# Nanobody design against a Gemmata NERD domain-containing protein

Target, a NERD domain-containing protein from Gemmata, possibly a single domain of it: MKADNHYEVAFDAFLRARGCAVVPVVESRRSYLDTSEVKSPDFLTLAPAGAKLVIDVKGRKFPGAGKGGTPRRSWQNWCELEDVESLARWSDRLGDGFQGVLAFVYDVALQFELPPCTPDVFAFRGHVFLFRGVPVGEYRRHMRTRSPRWRTVHLPSADFRRLVKPITHFLAPAGAKAEELLTGSTG

Starting nanobody (VHH): QVQLVETGGGLVQPGGSLKLSCAASGSTSSILLMGWYRQAPGKQRELVATMYNSGRTYSEDSVKGRFTISRDNAKNTVYLQMNSLKPEDTAVYYCNALLEGSPAGYYWGQGTQVTVSS

This is the structural model for those sequences.
């Protein structure tokens, strides 16, 4: 099962370093949800400011592997359809302030230079990670089929750019999130 | 939690040389990389060179062969030796660092001015 889960380990370390409580989802504690055959998310998280998240991690190398070994320089955002639907159901079932977030964890090649002031860059165990998130509801609303055979979906690039946020956006208090999104107009 | 202090900037004539220093203090044991960036008036800040903890380096193509990044681990200091300076190298030069395990992202110095003019 484990093809080196360094994306989840780094993301966990990042959340804990920011003071979040991180609860990995354990199969034995969720027989009710498991009997409904809902695929488990990776984490439940409580931020210090009170934000509650249910998170599924999507690890990606950047640049990615392209056809014939040519590096792919797009920020890949594809997911298995089942993961998106299961996270949405988990968010609905948990209710009461829990937000479902697809967390894209990019392992950025050391030769690639990120723009100055890029938010949510995290050095961990010799890797440079970049953390981004999309609310599962928004992802689900705008996703397109990527591969019918492999049952994958993705966001078109324009939608991803509009919807994606630094992962710390989701850790902020709800009021502060609204204020930050409206920065530039005080009032 | 690191503080970065750049020194060594100044005014030089074209063809001249400068050596910039960036001294790190605070929680320096976890530094994964340190780098130099520059920002010319009216332009965005751009990468110049990077020193990784492994000793591997990277330099932007426009400065390769003219600028060399080096370090002194005992002093937690990186240097940028700048040779064959041109007027287009005029900028504020900033040092940065990325720390293992720190969620704060990059740490930045205050910058040091380099002016190349005849």
């Amino acid at each position: 099962m484990k093809a080196d889960n360094h994306y989840e380990v780094a993301f966990d370390a990042f959340l804990r370093a920011r003071g979040c409580a991180v609860v990995p989802v354990v199969e034995s504690r969720r027989s009710y949800l498991d009997t409904s055959e809902v695929k488990s998310p990776d984490f439940l998280t409580l931020a210090p400011a009170g934000a509650k998240l249910v998170i599924d991690v999507k690890g990606r190398k950047f640049p990615g592997a392209g056809k014939g070994g040519t590096p792919r320089r797009s920020w890949q955002n594809w997911c298995e359809l089942e993961d998106v639907e299961s996270l949405a159901r988990w968010s609905d079932r948990l209710g009461d302030g829990f937000q479902g977030v697809l967390a894209f964890v990019y392992d950025v090649a050391l030769q690639f230079e990120l723009p100055p002031c890029t938010p949510d860059v995290f050095a961990f165990r010799g890797h440079v990670f970049l953390f981004r998130g999309v609310p599962v509801g928004e992802y689900r609303r705008h996703m397109r089929t990527r591969s019918p055979r492999w049952r994958t979906v993705h966001l078109p690039s324009a939608d991803f750019r509009r919807l994606v946020k630094p992962i710390t956006h989701f850790l902020a208090p709800a009021g502060a999130k609204a204020e930050e999104l409206l920065t530039g107009s005080t009032g | 939690q690191v503080q970065l202090v750049e020194t060594g900037g100044g005014l030089v004539q074209p063809g001249g040389s400068l050596k910039l220093s960036c001294a790190a203090s605070g929680s320096t044991s976890s530094i994964l990389l340190m780098g130099w960036y520059r920002q010319a008036p009216g332009k965005q800040r751009e990468l110049v060179a990077t020193m990784y903890n492994s000793g591997r380096t990277y330099s932007e193509d426009s400065v390769k062969g003219r600028f060399t990044i080096s370090r002194d681990n005992a002093k937690n200091t990186v240097y940028l030796q700048m040779n064959s300076l041109k007027p287009e190298d005029t900028a504020v030069y900033y040092c940065n660092a990325l720390l293992e395990g720190s969620p704060a992202g990059y740490y930045w110095g205050q910058g040091t001015q380099v002016t190349v003019s005849s």

The site on the target combines strand residues V121 to F124 and V128, helix residues F14, A17 and R18, and loop residues L110 to L114, P116, R125 and G126. The binder's CDR3 lies along the strands and reaches the helix, while its CDR1 residue L32 meets target A123. CDR2 and the framework cover the loop from target L110 to P116.

Numbering is sequential along each chain, with no antibody scheme applied. All structures and outcomes here are model predictions, not experimental measurements. Each variant is built on the current lead, initially the starting nanobody, and compared with it.

## The CDR3 loop

P103→L appears detrimental to predicted binding. Binder P103 rests against target F14, A17 and R18, whereas the leucine variant cannot be placed reliably. Leucine is also hydrophobic, so the likely loss is proline's compact ring and its restraint on the backbone. Proline stays.

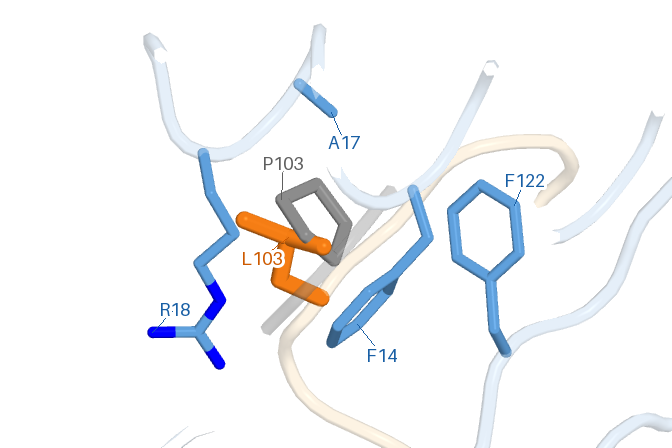
P103→L beside target F14, A17, R18 and F122, with the old side chain gray, the new one orange and target residues blue. Only one of the repeated predictions is pictured each time, with dashes for its possible hydrogen bonds; the text follows the consensus of the predictions, so the two can differ.

With S102→W, the variant is predicted to underperform the current lead by a wide margin. Binder S102 only grazes target F122, and with tryptophan the binding mode becomes uncertain. A large ring may not fit this part of the loop, even with an aromatic target residue nearby.

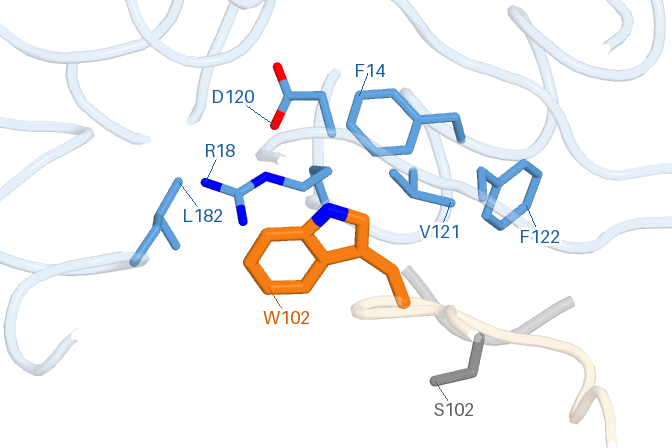
S102→W with target F14, R18, D120, V121, F122 and L182.

The pair E100→S and G101→L is predicted to be strongly unfavorable against the target. Binder E100 lies against target F124 and hydrogen bonds to the backbone of target R125, while binder G101 makes a backbone-to-backbone hydrogen bond with target A123. The variant has no dependable placement. Serine shortens the reach and leucine restricts the backbone, but their effects cannot be separated.

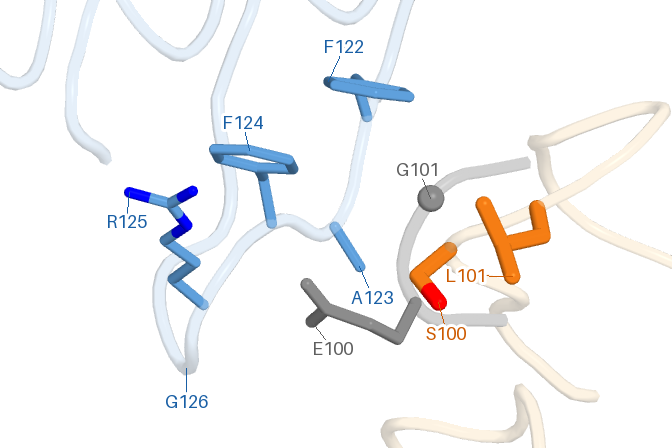
E100→S and G101→L, laid onto the earlier design's pose, with target F122 to G126.

G105→S appears highly detrimental to modelled binding. Binder G105 only brushes target V121, yet the serine variant has no well-defined pose. So light a contact does not explain the result. The loop may need a backbone shape or a close approach that only glycine allows.

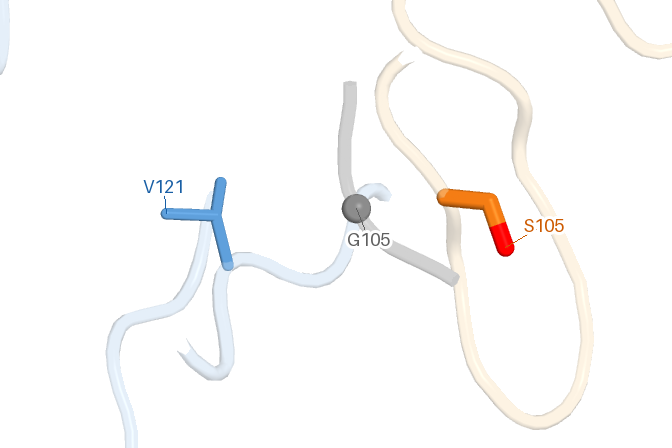
G105→S, laid onto the earlier design's pose, with target V121.

With S102→D, the variant is predicted to outperform the current lead, and it takes over that role. Like serine, aspartate only skims target F122, though it now brushes target A123 too. The clearer gains are next door, where binder E100 comes against target R125 and binder P103 against target F122. A short acidic side chain may help seat the loop or suit a site bearing arginines, although no salt bridge from D102 is seen.

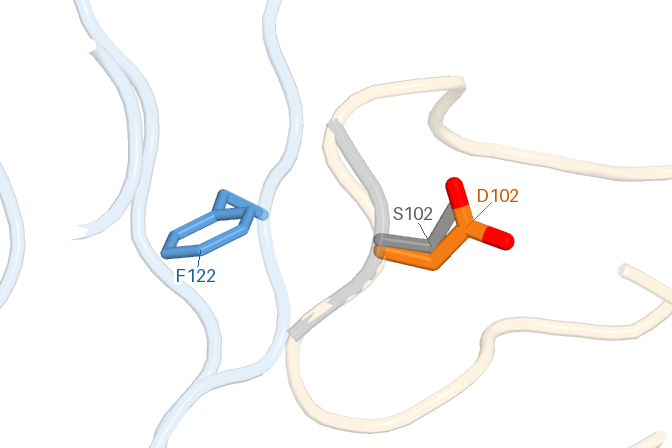
S102→D beside target F122.

D102→R is predicted to be strongly unfavorable. Aspartate's light contacts with target F122 and A123 give way to an uncertain pose. Arginine is both longer and oppositely charged, and either property could unsettle the loop. D102 is kept.

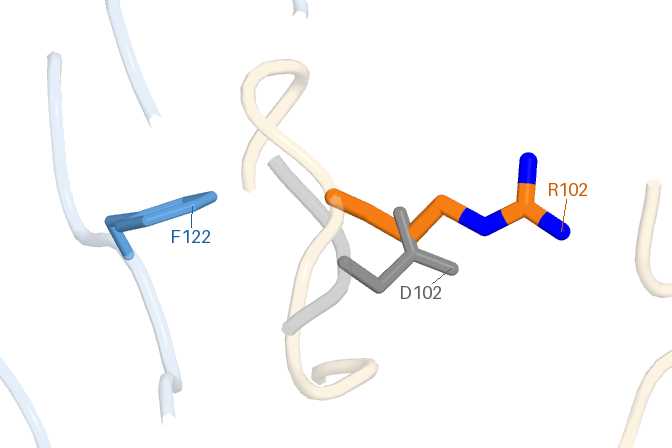
D102→R beside target F122.

## CDR2 and the flanks of CDR3

T50→H with E100→M appears highly detrimental to predicted binding. Binder T50 has no consistent target contact, but binder E100 lies against target F124 and R125 and hydrogen bonds to the backbone of R125 and G126. The variant cannot be positioned with confidence. Methionine lacks the carboxylate suited to such bonds, which is a plausible cause, though the bulkier histidine could also be responsible.

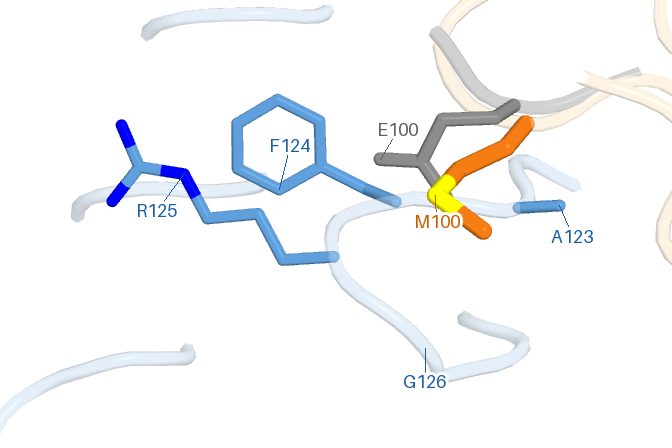
E100→M with target A123, F124, R125 and G126.

With Y106→W, the variant is expected to fall far below the current lead. Binder Y106 sits against target V121, and the tryptophan variant finds no reliable placement. Aromatic character alone is evidently insufficient, perhaps because the space fits tyrosine's shape closely.

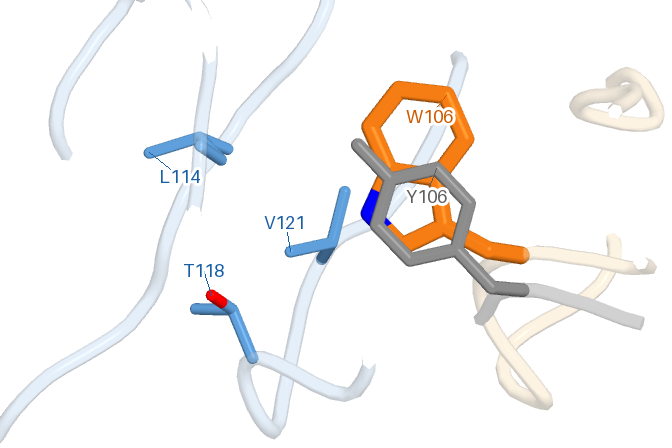
Y106→W with target L114, T118 and V121.

The pair Y52→I and Y58→R is predicted to be favorable, and both replacements enter the current lead. Binder Y52 lies against target L110 and hydrogen bonds to its backbone, whereas isoleucine only grazes it. Binder position 58 shifts from tyrosine's contact with target E113 to arginine lying along target Q111 and hydrogen bonding to its backbone. A long, flexible donor suits an exposed loop backbone, but this variant alone cannot assign the credit.

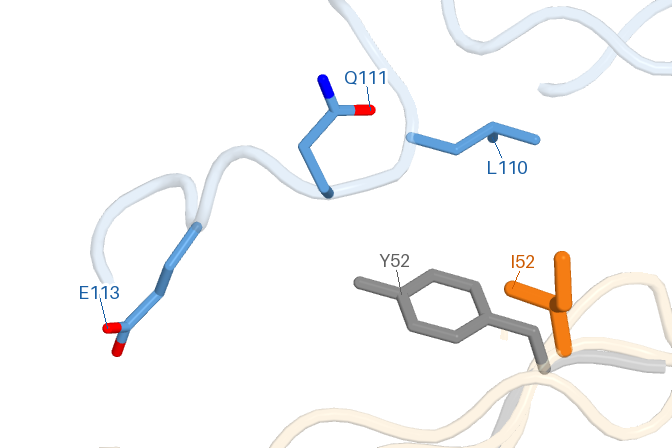
Y52→I with target L110, Q111 and E113.

D102→H appears highly detrimental to computed binding. Aspartate brushes target F122 and A123, while histidine leaves the pose unresolved. Like tryptophan and arginine, it is larger than aspartate and lacks a negative charge, suggesting that this position wants something small or acidic.

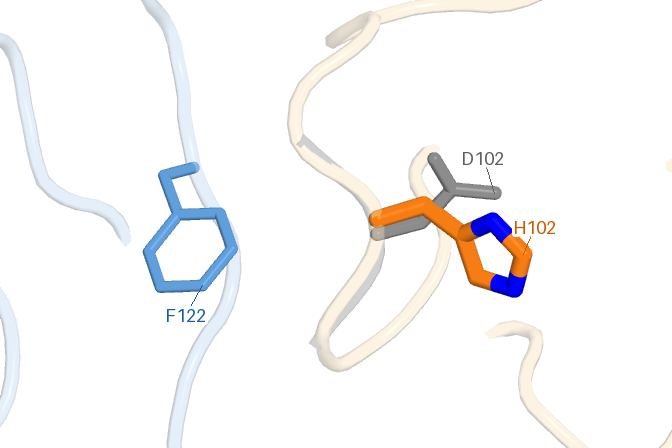
D102→H beside target F122.

With R58→Y, the variant is predicted to underperform the current lead. Tyrosine still lies against target Q111 but loses the hydrogen bond to its backbone, and binder Y37 loses contact with target P116. Because I52 is unchanged, this comparison shows that arginine itself contributes, probably through that hydrogen bond. R58 stays.

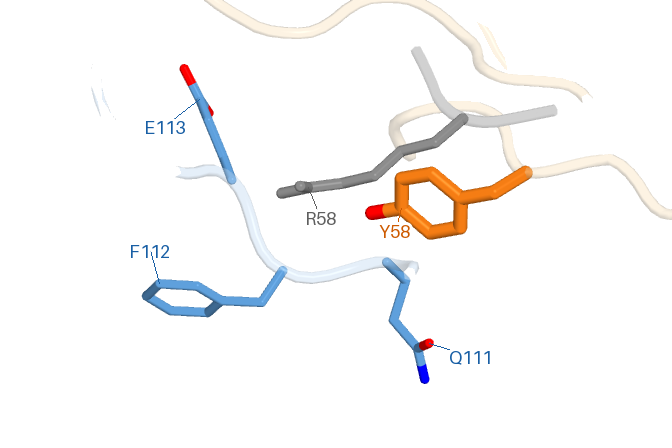
R58→Y with target Q111, F112 and E113.

L98→R together with Y106→H is predicted to be strongly unfavorable. Binder L98 covers target V121, A123 and V128, and binder Y106 also meets V121. The variant has no trustworthy pose. Both replacements bring polarity to a nonpolar patch, where burying it is likely to be costly, and either could account for the result.

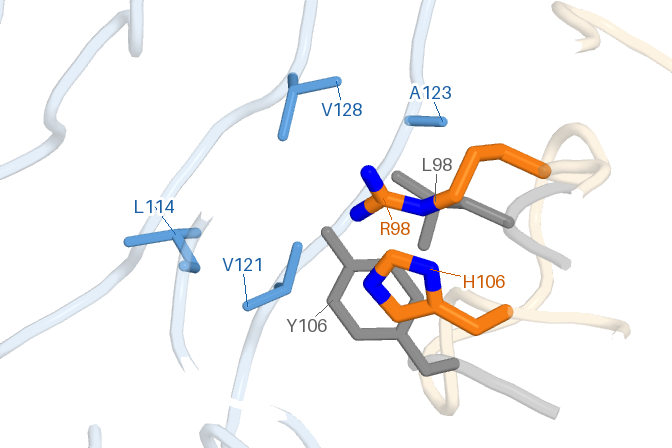
L98→R and Y106→H with target L114, V121, A123 and V128.

## CDR1 and the neighboring loops

L32→I with R58→F appears detrimental to predicted binding. Binder L32 reaches target A123 and G126, while isoleucine keeps only A123. Phenylalanine at 58 merely grazes target Q111 and cannot make arginine's hydrogen bond. Binder E100 also loses its contact with target R125 and its bond to the G126 backbone. With losses at both replaced positions, neither can take the blame alone.

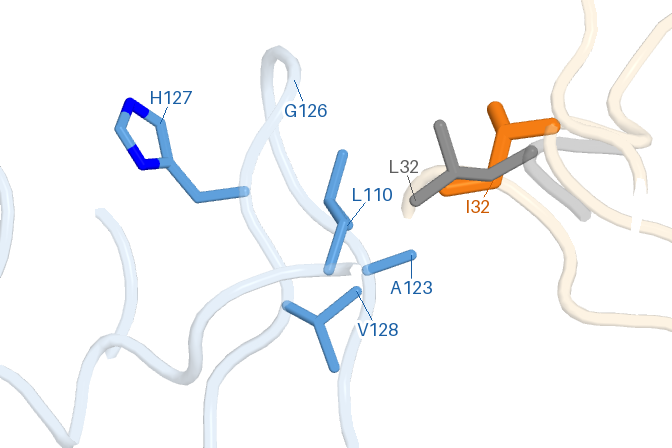
L32→I with target L110, A123, G126, H127 and V128.

With L32→F, the variant is predicted to outperform the current lead by a wide margin, and replaces it. Phenylalanine keeps leucine's contacts with target A123 and G126 and extends to target L110 and V128. The broad ring probably fills this hydrophobic surface more completely. Binder E100 again gives up its contact with target R125 and its bond to the G126 backbone, so those interactions seem dispensable here.

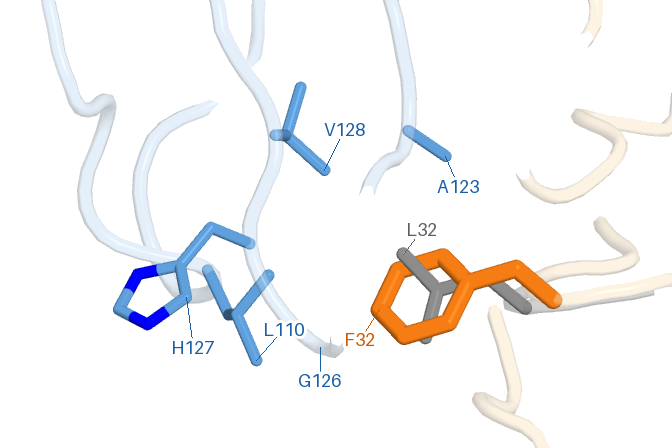
L32→F with target L110, A123, G126, H127 and V128.

D102→Q is predicted to be unfavorable. Both side chains only skim target V121 and F122, but with glutamine, binder P103 loses its contact with target F122. That contact first appeared with aspartate, which supports the inference that position 102 acts by positioning its neighbor. D102 remains.

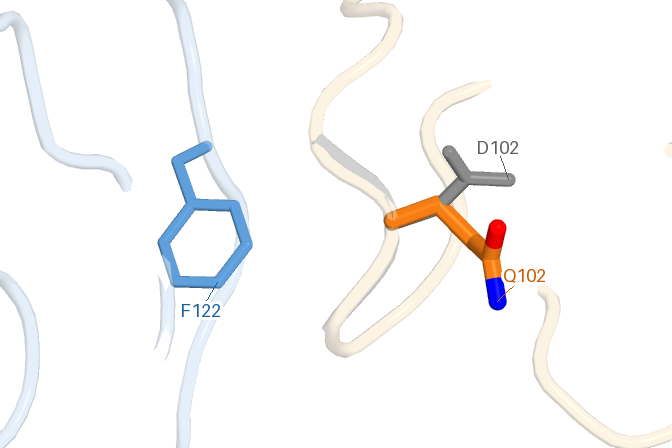
D102→Q beside target F122.

F32→I appears highly detrimental to modelled binding. Isoleucine retains target A123 but loses target L110, G126 and V128. Hydrophobicity alone does not seem to be enough, since the smaller side chain, branched close to the backbone, cannot span the same surface. F32 is kept.

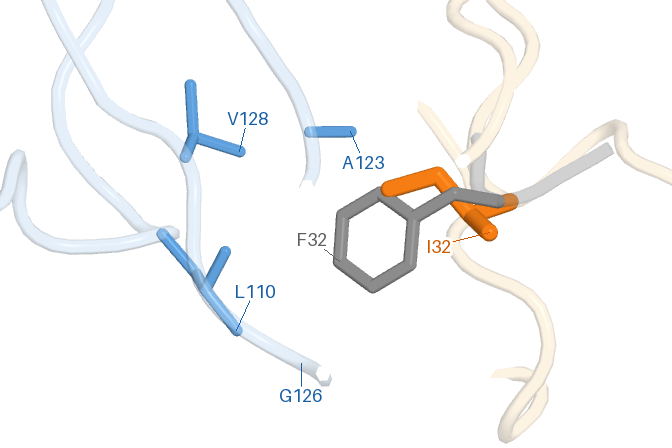
F32→I with target L110, A123, G126 and V128.

With G101→F and D102→S, the variant is expected to fall far short of the current lead. Binder F101 preserves the backbone hydrogen bond with target A123 and adds contact with target F124. Serine brushes target V121 and F122 as aspartate does, but binder P103 loses F122. The added aromatic contact does not compensate. Removing aspartate probably costs something, and replacing glycine may add strain.

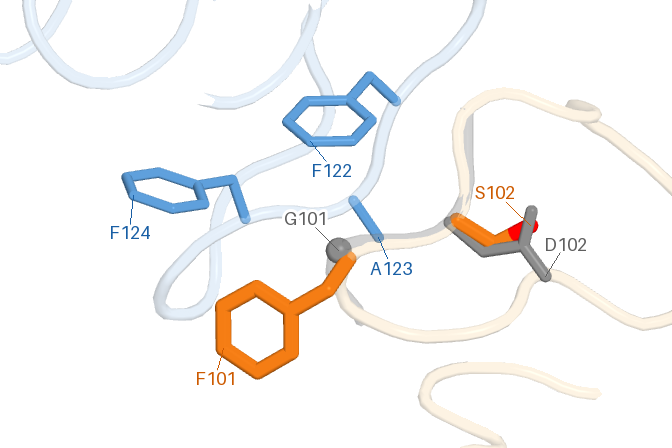
G101→F and D102→S with target F122, A123 and F124.

The pair R58→A and L98→E is predicted to be strongly unfavorable. In the current lead, binder R58 lies along target Q111 and E113, hydrogen bonding to the Q111 backbone and forming a salt bridge with E113. Binder L98 covers target V121, A123 and V128. The variant's pose is uncertain. Alanine cannot supply arginine's polar interactions and glutamate puts charge on a nonpolar patch, so both are plausible causes.

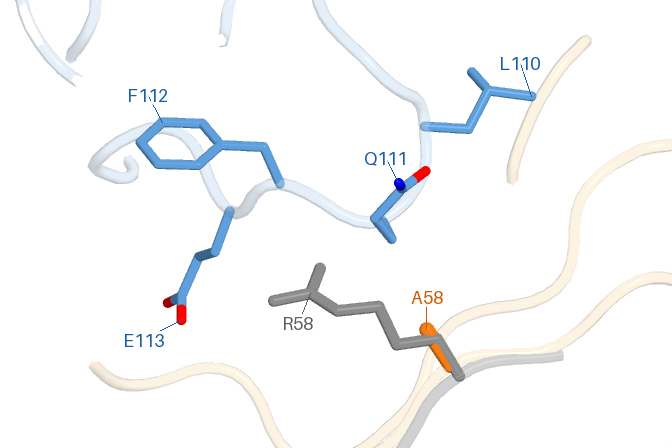
R58→A, laid onto the earlier design's pose, with target L110, Q111, F112 and E113.

## The whole interface

The best design carries L32→F, Y52→I, Y58→R and S102→D. It is predicted to be far better than the starting nanobody, and its interface is modelled with confidence.

Final sequence: QVQLVETGGGLVQPGGSLKLSCAASGSTSSIFLMGWYRQAPGKQRELVATMINSGRTRSEDSVKGRFTISRDNAKNTVYLQMNSLKPEDTAVYYCNALLEGDPAGYYWGQGTQVTVSS

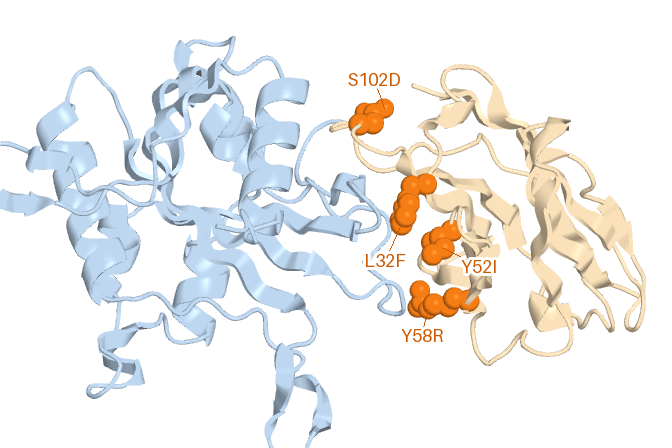
The final complex, with the target pale blue, the binder pale orange and the side chains that differ from the start as orange spheres.

## What this target wants

The predictions favor nonpolar coverage of target L110, V121, A123 and V128. Binder position 32 does best with the broad ring of phenylalanine, alongside leucine at 98 and tyrosine at 106. At the neighboring target loop they favor arginine at binder position 58, which bonds to the target Q111 backbone and pairs with target E113. I52 accompanies it without a demonstrated benefit of its own. The unvaried framework residues complete this side, with L47 at target E113 and R45 and W108 at target P116.

In CDR3, the predictions favor preserving the loop's shape. Binder E100 and G101 hydrogen bond to the backbone of target R125 and A123, respectively, and binder P103 fits against target F14, A17, R18 and F122. Position 102 prefers short, acidic aspartate despite little direct contact, and position 105 prefers glycine to serine.

The predictions argue against larger or positive side chains at binder position 102, leucine at 103, tryptophan at 106, isoleucine at 32 and an aromatic ring in place of R58. Charge at 98 and replacements at 100 or 101 also look risky, although that evidence comes only from paired changes.